How does a binder grip a patch that is both greasy and charged? This site on WD repeat domain 61 mixes β-strands bearing valines, isoleucines and a tryptophan with lysines, an arginine and a polar loop. A nanobody has to cover the hydrophobic surface without stranding the polar groups beside it.

The target: MDVKLRQHANLIGTLSGHGSWVLSVDCSPDNTHFVSCSSDKTVKVWEIASKECIHTFNEHLDQVWCAKYNHNGSKVVSVSDDRTINIYDCPT

The starting nanobody: QVQLQESGGGLVQPGGSLRLSCAASGTTFSDFIVGWYRQAPGKERELVASIVDGRYILYAESVEGRFTISRDNVKNTLYLQMNSLKPEDTAMYYCRDFLYDSWGQGTQVTVSS

Predicted starting complex, target first:
Amino acid sequence: MDVKLRQHANLIGTLSGHGSWVLSVDCSPDNTHFVSCSSDKTVKVWEIASKECIHTFNEHLDQVWCAKYNHNGSKVVSVSDDRTINIYDCPT
Amino acid sequence: QVQLQESGGGLVQPGGSLRLSCAASGTTFSDFIVGWYRQAPGKERELVASIVDGRYILYAESVEGRFTISRDNVKNTLYLQMNSLKPEDTAMYYCRDFLYDSWGQGTQVTVSS
Repeated sequence: MDVKLRQHANLIGTLSGHGSWVLSVDCSPDNTHFVSCSSDKTVKVWEIASKECIHTFNEHLDQVWCAKYNHNGSKVVSVSDDRTINIYDCPT
Repeated sequence: QVQLQESGGGLVQPGGSLRLSCAASGTTFSDFIVGWYRQAPGKERELVASIVDGRYILYAESVEGRFTISRDNVKNTLYLQMNSLKPEDTAMYYCRDFLYDSWGQGTQVTVSS
């Protein structure tokens, strides 16, 4: 029987930089980075340890509502209301 | 690592229909993004249809209302039902699972009278 307990988590940082709503996030498979995507039409890559935005992709022409890493973290794939799917090589 | 095999292409007259299939092996199709691209001679590959997060469907404007993407998770197969085919739909059609950096070999669709 699973006992319903409150899970304890520690906030380790707040990362700002998107100019509008953040619509999706995804952690890299090695847990060193994550991507975010936004109504501001961008996809951003963040380094967790430094809490820095290390890259911004500005290629979409409308809001970006999905961004995720592929299985080994070599690519990021994004989906936008501009009816396109973009594939990016991951910066490091 | 997923291996993808497209089938169901062929020669069809304008206004006709075809159903393309894409069988996956090695692993199952992901719930990430799966879809169909096509490439006409001398053109870039273009997105035709996709299923995002296992539920949201995106179509290219040129095929909306005529093509239907679906998947059968029991058979591990992705489908593209193509109705009201036009000569402009002539292309090699490829399936893709975006979680893996992989393509199928393609299946040729030719629409000609």

Numbering runs sequentially along each chain, with no antibody scheme. All structures and outcomes here were computed by structure prediction, and none was measured.

In this first baseline, the nanobody's F32, V52 and F98 covered hydrophobic strand residues, while L99 met the target's N70–H71 loop. Nanobody D53 and E64 formed salt bridges with target K68 and R83, respectively.

The first mutant paired D53N with L99N, and the takeaway was that predicted binding held steady. In CDR2, N53 traded the salt bridge with target K68 for a hydrogen bond. In CDR3, N99 kept the backbone hydrogen bonds to target H71 and added another, but lost contact with N70. Neither original side chain seemed indispensable, and the baseline stayed.

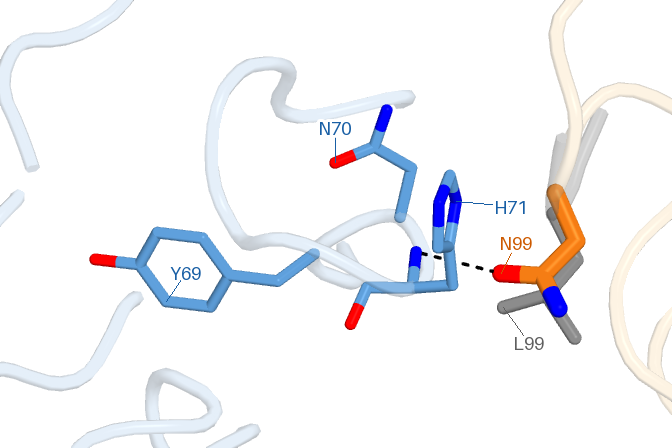
L99N beside target Y69, N70 and H71, with the old side chain gray, the new one orange and target residues blue. These views use one predicted model apiece and draw its polar contacts as dashes; the description keeps to bonds found in a majority of the models.

With F32Y and Y56V, the modelled interaction was essentially unaffected. In CDR1, Y32 still lay against target K68 and V77, now also touching Y69 and hydrogen-bonding to the backbone of K68 and Y69. The smaller V56 still reached target W65. Extra hydrogen bonds need not pay, since polar groups must shed water to make them. Neither edit was kept.

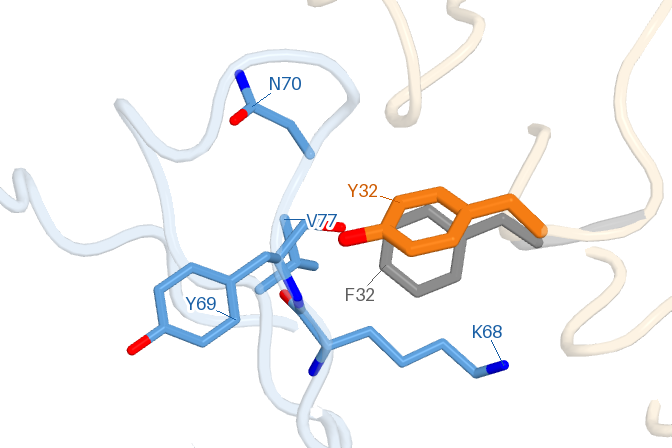
F32Y with target K68, Y69, N70 and V77.

Think of L99V plus D101E as a predicted downgrade. L99 had sat against the target's loop and D101 had grazed target K75, but the mutant could not be placed reliably. Valine's branching might disturb the backbone that bonds to H71, though that is only a guess.

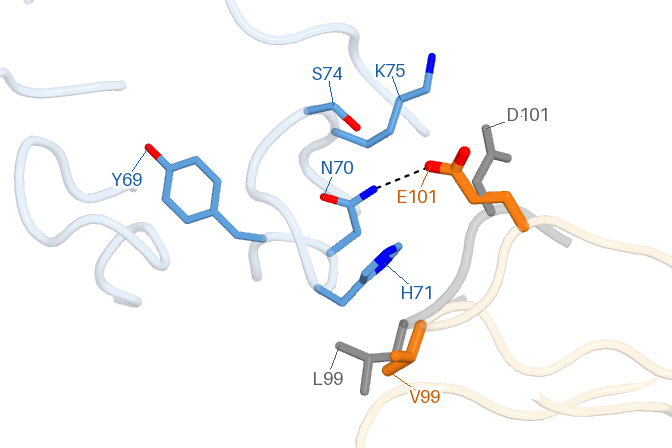
L99V and D101E near target N70, H71 and K75.

After V34T and D53Y, predicted affinity stood above the baseline's. Position 34 made no consistent contact either way. Y53 gave up the salt bridge to rest against target C66, which F32 now touched too, while the nanobody's I33 and L58 reached target I85. Broader hydrophobic contact may have outweighed the lost charge pair, though the credit cannot be split between the edits. Both entered the baseline.

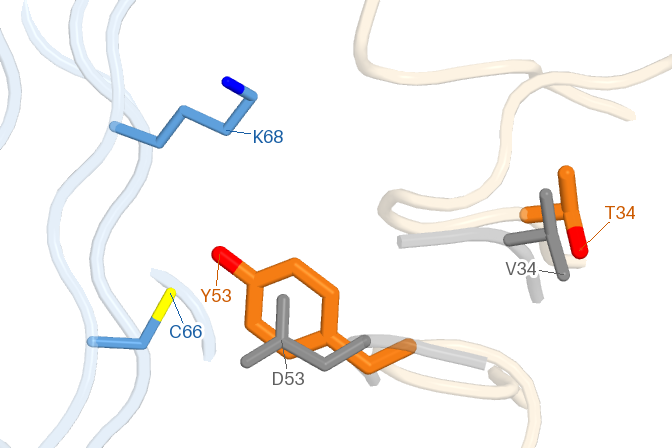
D53Y and V34T, shown with target C66 and K68.

Predicted affinity for I33L with Y53G went down sharply. These edits altered the side chain touching target I85 and removed the ring against C66. No trustworthy arrangement of the complex emerged, so there were no new contacts to explain the drop.

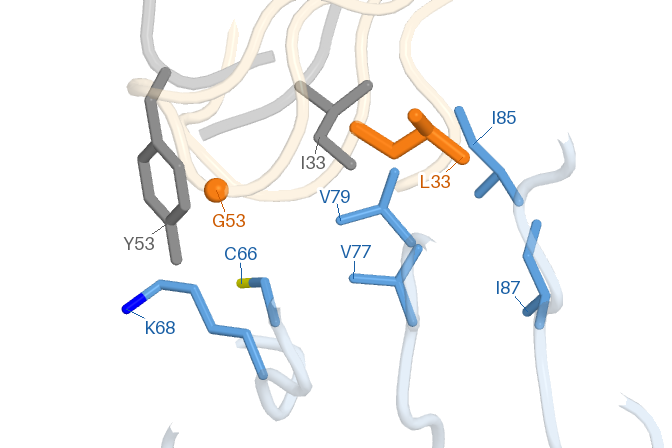
I33L and Y53G with target C66, K68, V77, V79, I85 and I87.

The takeaway for Y53G, R55H and L99D was that predicted binding deteriorated. G53 only brushed target K68, and position 55 remained without a stable contact. D99 hydrogen-bonded to target H71, but the backbone-to-backbone bond was gone and the nanobody shifted. Its F32 left target C66 and K68 for Y69, N70 and K75, while I33 lost I85. The new position apparently did not repay those losses.

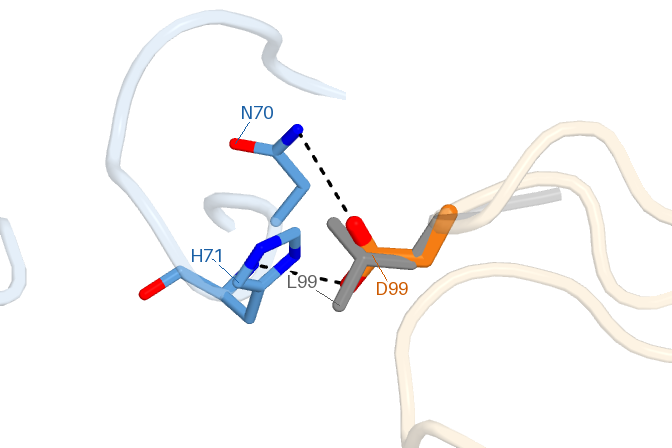
L99D at target N70 and H71, with the old binder overlaid on the new pose.

Under F98D and L99D, the modelled interaction was strongly disfavoured. D99 hydrogen-bonded to target N70 and H71, with the same shift of F32 and the same loss at I33. Where F98 had covered target V77 and I87, D98 offered only a backbone hydrogen bond to K75. Those hydrophobic strands probably had too little left against them.

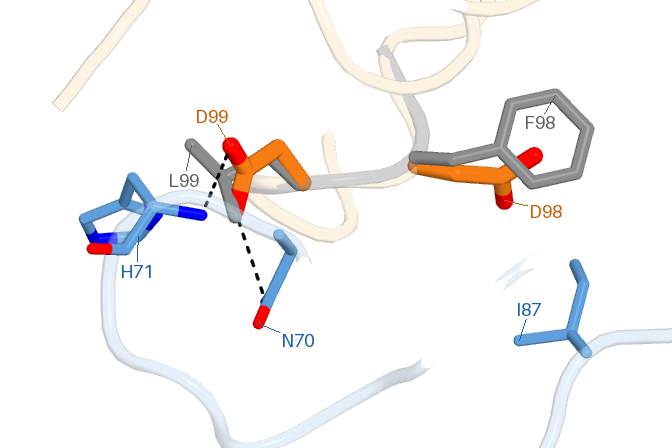
L99D and F98D with target N70, H71 and I87, the old binder overlaid on the new pose.

Y100W with D101N amounted to a large predicted downgrade. W100 leaned on target H71 as the tyrosine had, while N101 only skimmed N70 and K75, which D101 had contacted more firmly. Removing a negative charge near that lysine may have hurt, but these modest contact changes hardly explain so large a fall.

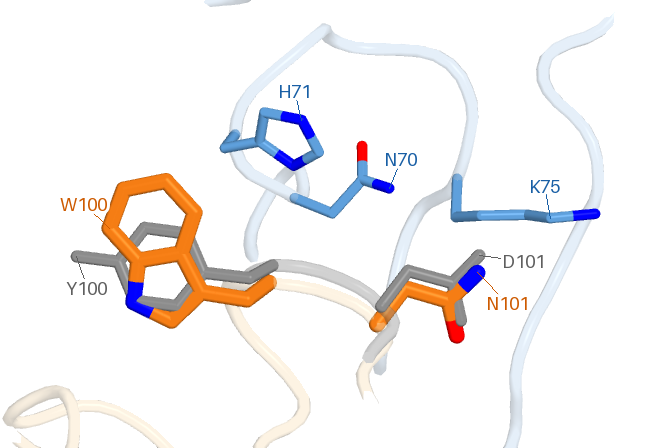
D101N and Y100W near target N70, H71 and K75.

Affinity after I33L and L99D was predicted to stand below the baseline's. D99 bonded to the target's loop, and F32 again moved toward Y69, N70 and K75. This time position 33 held target I85 and added I87, although the nanobody's framework residue L47 lost I85. Leucine seemed to suit the shifted pose, but the pair was not kept.

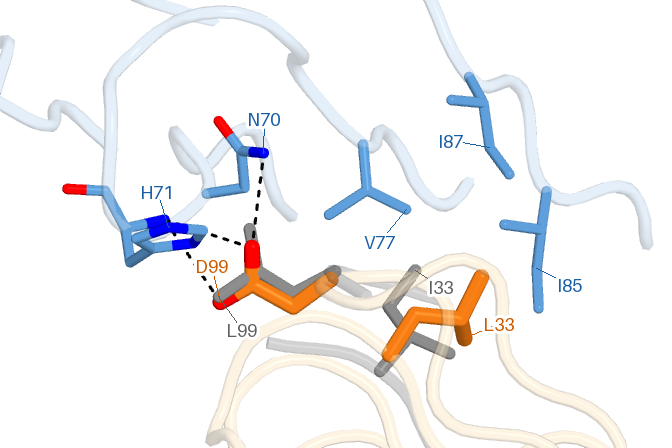
L99D and I33L with target N70, H71, V77, I85 and I87, the old binder overlaid on the new pose.

For I33L, F98D and L99D together, predicted affinity went down. The shift recurred, with D99 bonded to the loop and L33 against target I85 and I87. D98 touched I87 and made its backbone bond to K75, but lacked phenylalanine's contact with V77. The loss was milder than with F98D and L99D alone, suggesting that L33 restored useful hydrophobic cover.

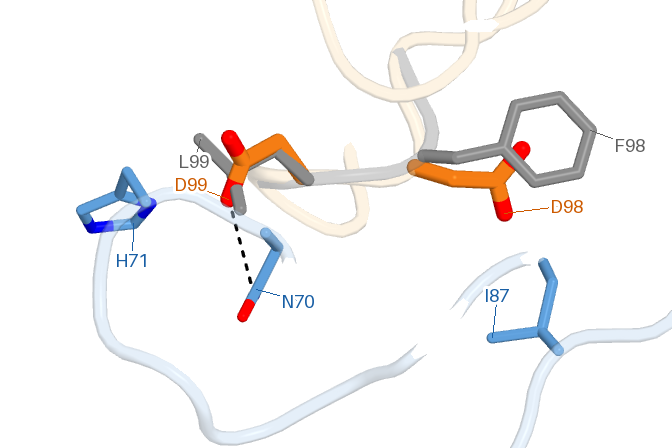
L99D and F98D beside target N70, H71 and I87, with the old binder overlaid on the new pose.

The takeaway for I33L, Y53G and L99D was that predicted binding improved, and all three joined the baseline. D99 hydrogen-bonded to target H71, F32 took up its shifted position, and L33 spread across target V77, I85 and I87. G53 scarcely touched C66 and K68.

The earlier mutants showed how much context mattered. Without L99D, this combination had fared far worse than the same baseline, and without Y53G it had fared worse. Every L99D mutant had shifted, so aspartate probably favoured the new pose, and removing the bulky tyrosine may have let L33 settle onto the strands.

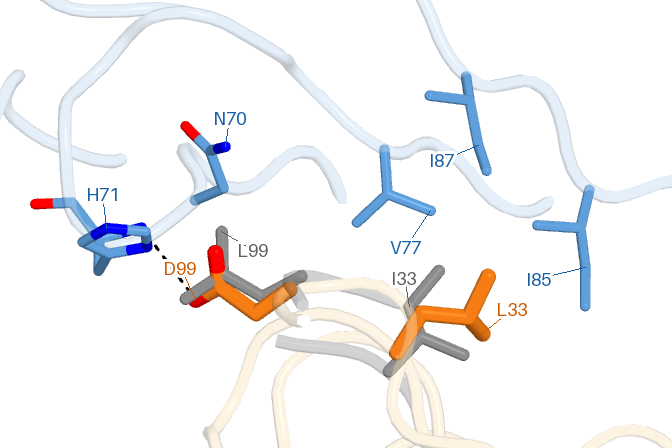
L99D and I33L with target N70, H71, V77, I85 and I87, the old binder laid onto the new pose.

Under L58A and D99N, the modelled interaction was heavily disfavoured. N99 still hydrogen-bonded to target H71 but lost N70. In CDR2, L58 had spanned target V79, R83 and I85, whereas alanine reached only I85. The nanobody's Y59 and E61 also lost their hold on R83. The leucine may have braced that whole edge, though both edits could have contributed.

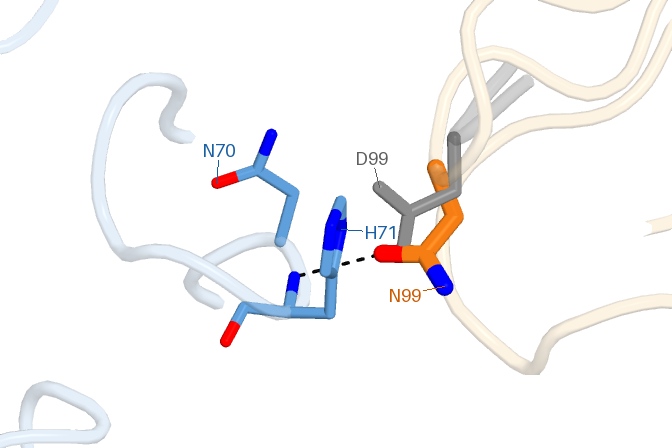
D99N beside target N70 and H71.

D31L plus F32K was a steep downgrade in the prediction. D31 had only grazed target K68, but F32 had nestled among Y69, N70, K75, V76 and V77. Neither replacement found a steady partner, and L33 slipped off target I85 and I87. Lysine was probably a poor substitute for a flat ring on a partly hydrophobic surface flanked by other lysines.

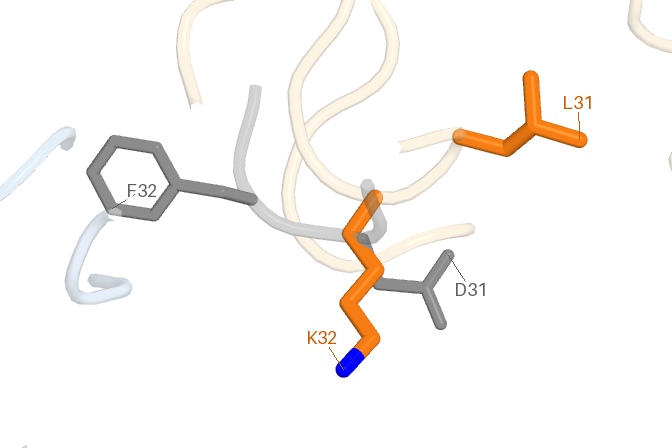
F32K and D31L, with the old binder overlaid on the new pose.

After S50L and F98E, predicted affinity stood far below the baseline's. L50 made fuller contact with target I85 than serine had, but the nanobody's L58 lost V79. E98 still touched target I87, now bringing a charge to a hydrophobic neighbour. Crowding at position 50 or the cost of stripping water from glutamate could each have been responsible.

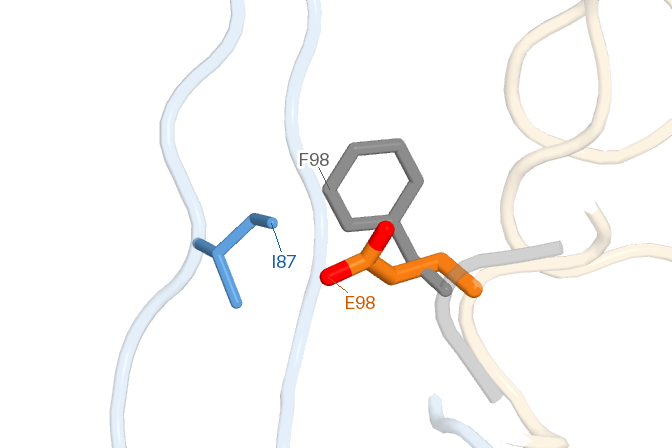
F98E next to target I87.

With L33M and L58V, predicted affinity went down. M33 kept target I85 but lost V77 and I87, and V58 kept V79 and I85 but lost R83. A new contact between the nanobody's Y100 and target H71 did not make up the difference. Both replacements were hydrophobic, so shape and reach seemed to matter too.

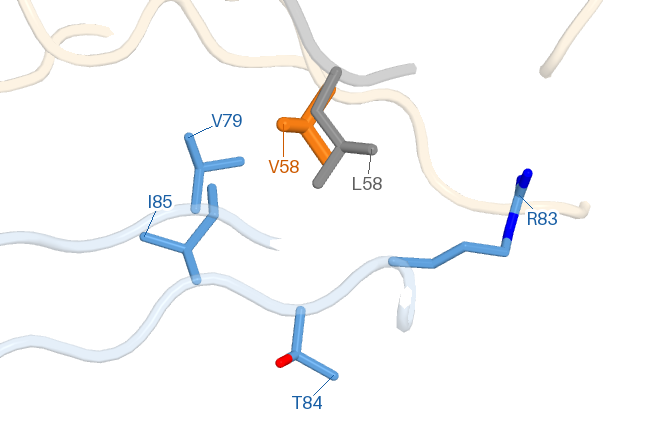
L58V with target V79, R83, T84 and I85.

The takeaway for F32E and L33F was that predicted binding deteriorated severely. The original pair had covered much of the target from Y69 to I87, and the mutant had no dependable placement. A charge in the aromatic ring's seat and extra bulk next door were plausible causes, but could not be told apart.

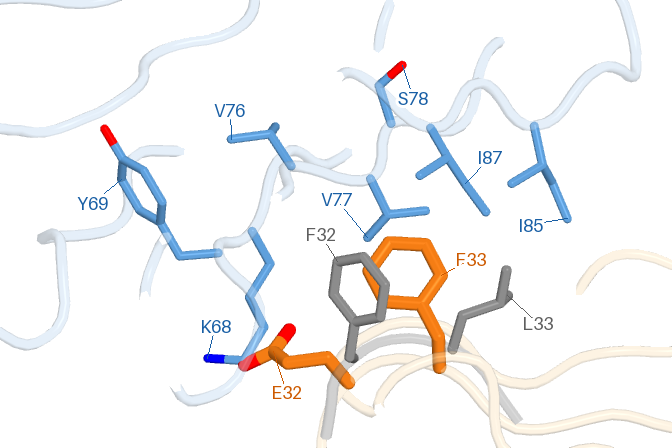
F32E and L33F laid onto the earlier design's pose, with target K68, Y69, V76, V77, I85 and I87.

Under Y59L and F98T, the modelled interaction was favoured, and both edits were carried forward. L59 preserved the hydrogen bond to target R83, which came from its backbone and needed no tyrosine. T98 only brushed target I87, and L33 lost that contact, while D99 gained a hydrogen bond to target N70. A small, uncharged neighbour may have helped D99 fit the loop, but the contacts did not settle which edit mattered.

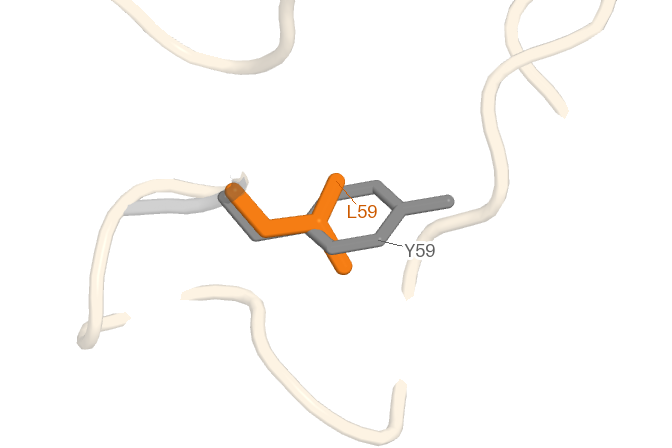
A close-up of Y59L.

Think of G53Q with L58I as a large predicted downgrade. Q53 pressed against target C66 and K68, which glycine had hardly reached, and the nanobody's D101 gained a salt bridge with K75. But I58 retained only target I85, Y56 came off W65 and V79, and L59 lost its bond to R83. Added bulk at 53 or altered branching at 58 may have pried CDR2 away. Neither edit was kept.

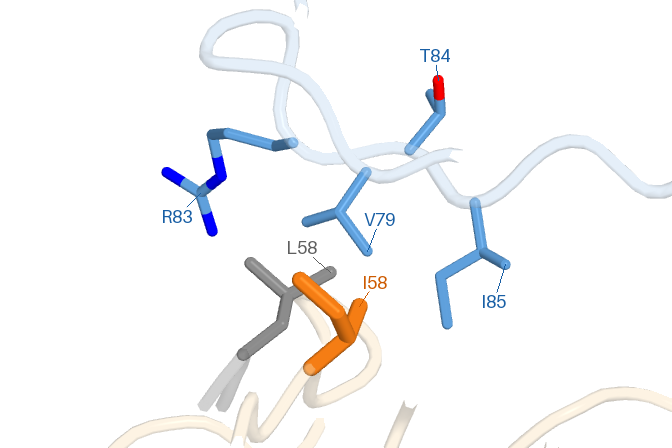
L58I with target V79, R83, T84 and I85.

The best design was therefore the baseline carrying I33L, V34T, Y59L, F98T and L99D, with glycine in place of the original D53. It had a confidently modelled interface and was predicted to bind far better than the start.

Its sequence: QVQLQESGGGLVQPGGSLRLSCAASGTTFSDFLTGWYRQAPGKERELVASIVGGRYILLAESVEGRFTISRDNVKNTLYLQMNSLKPEDTAMYYCRDTDYDSWGQGTQVTVSS

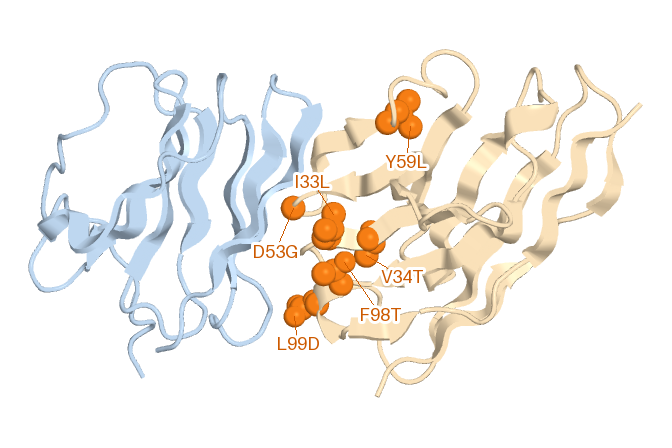
The final complex, with the target pale blue, the binder pale orange and side chains that differ from the start as orange spheres.

For this target, the predictions favoured a hydrophobic centre with polar anchors at its edges. On the nanobody, that meant an aromatic ring at 32 against target Y69, N70, K75, V76 and V77, with L33 on I85, V52 across V77, V79 and I85, and Y56 against W65 and V79. Leucine at 58 spanned target V79, R83 and I85. Mutants with alanine, valine or isoleucine there all lost its R83 contact and fared worse, though each carried a second edit.

At the edges, the favoured design held target R83 with the nanobody's E64 and the backbone of residue 59, and met the N70–H71 loop with D99. That aspartate paid off only alongside L33 and G53, so the three were best treated as a set. The predictions argued, always from combined edits, against a charge at 32, an acid at 98, the Y100W and D101N pair, and bulk at 53 once the pose had shifted.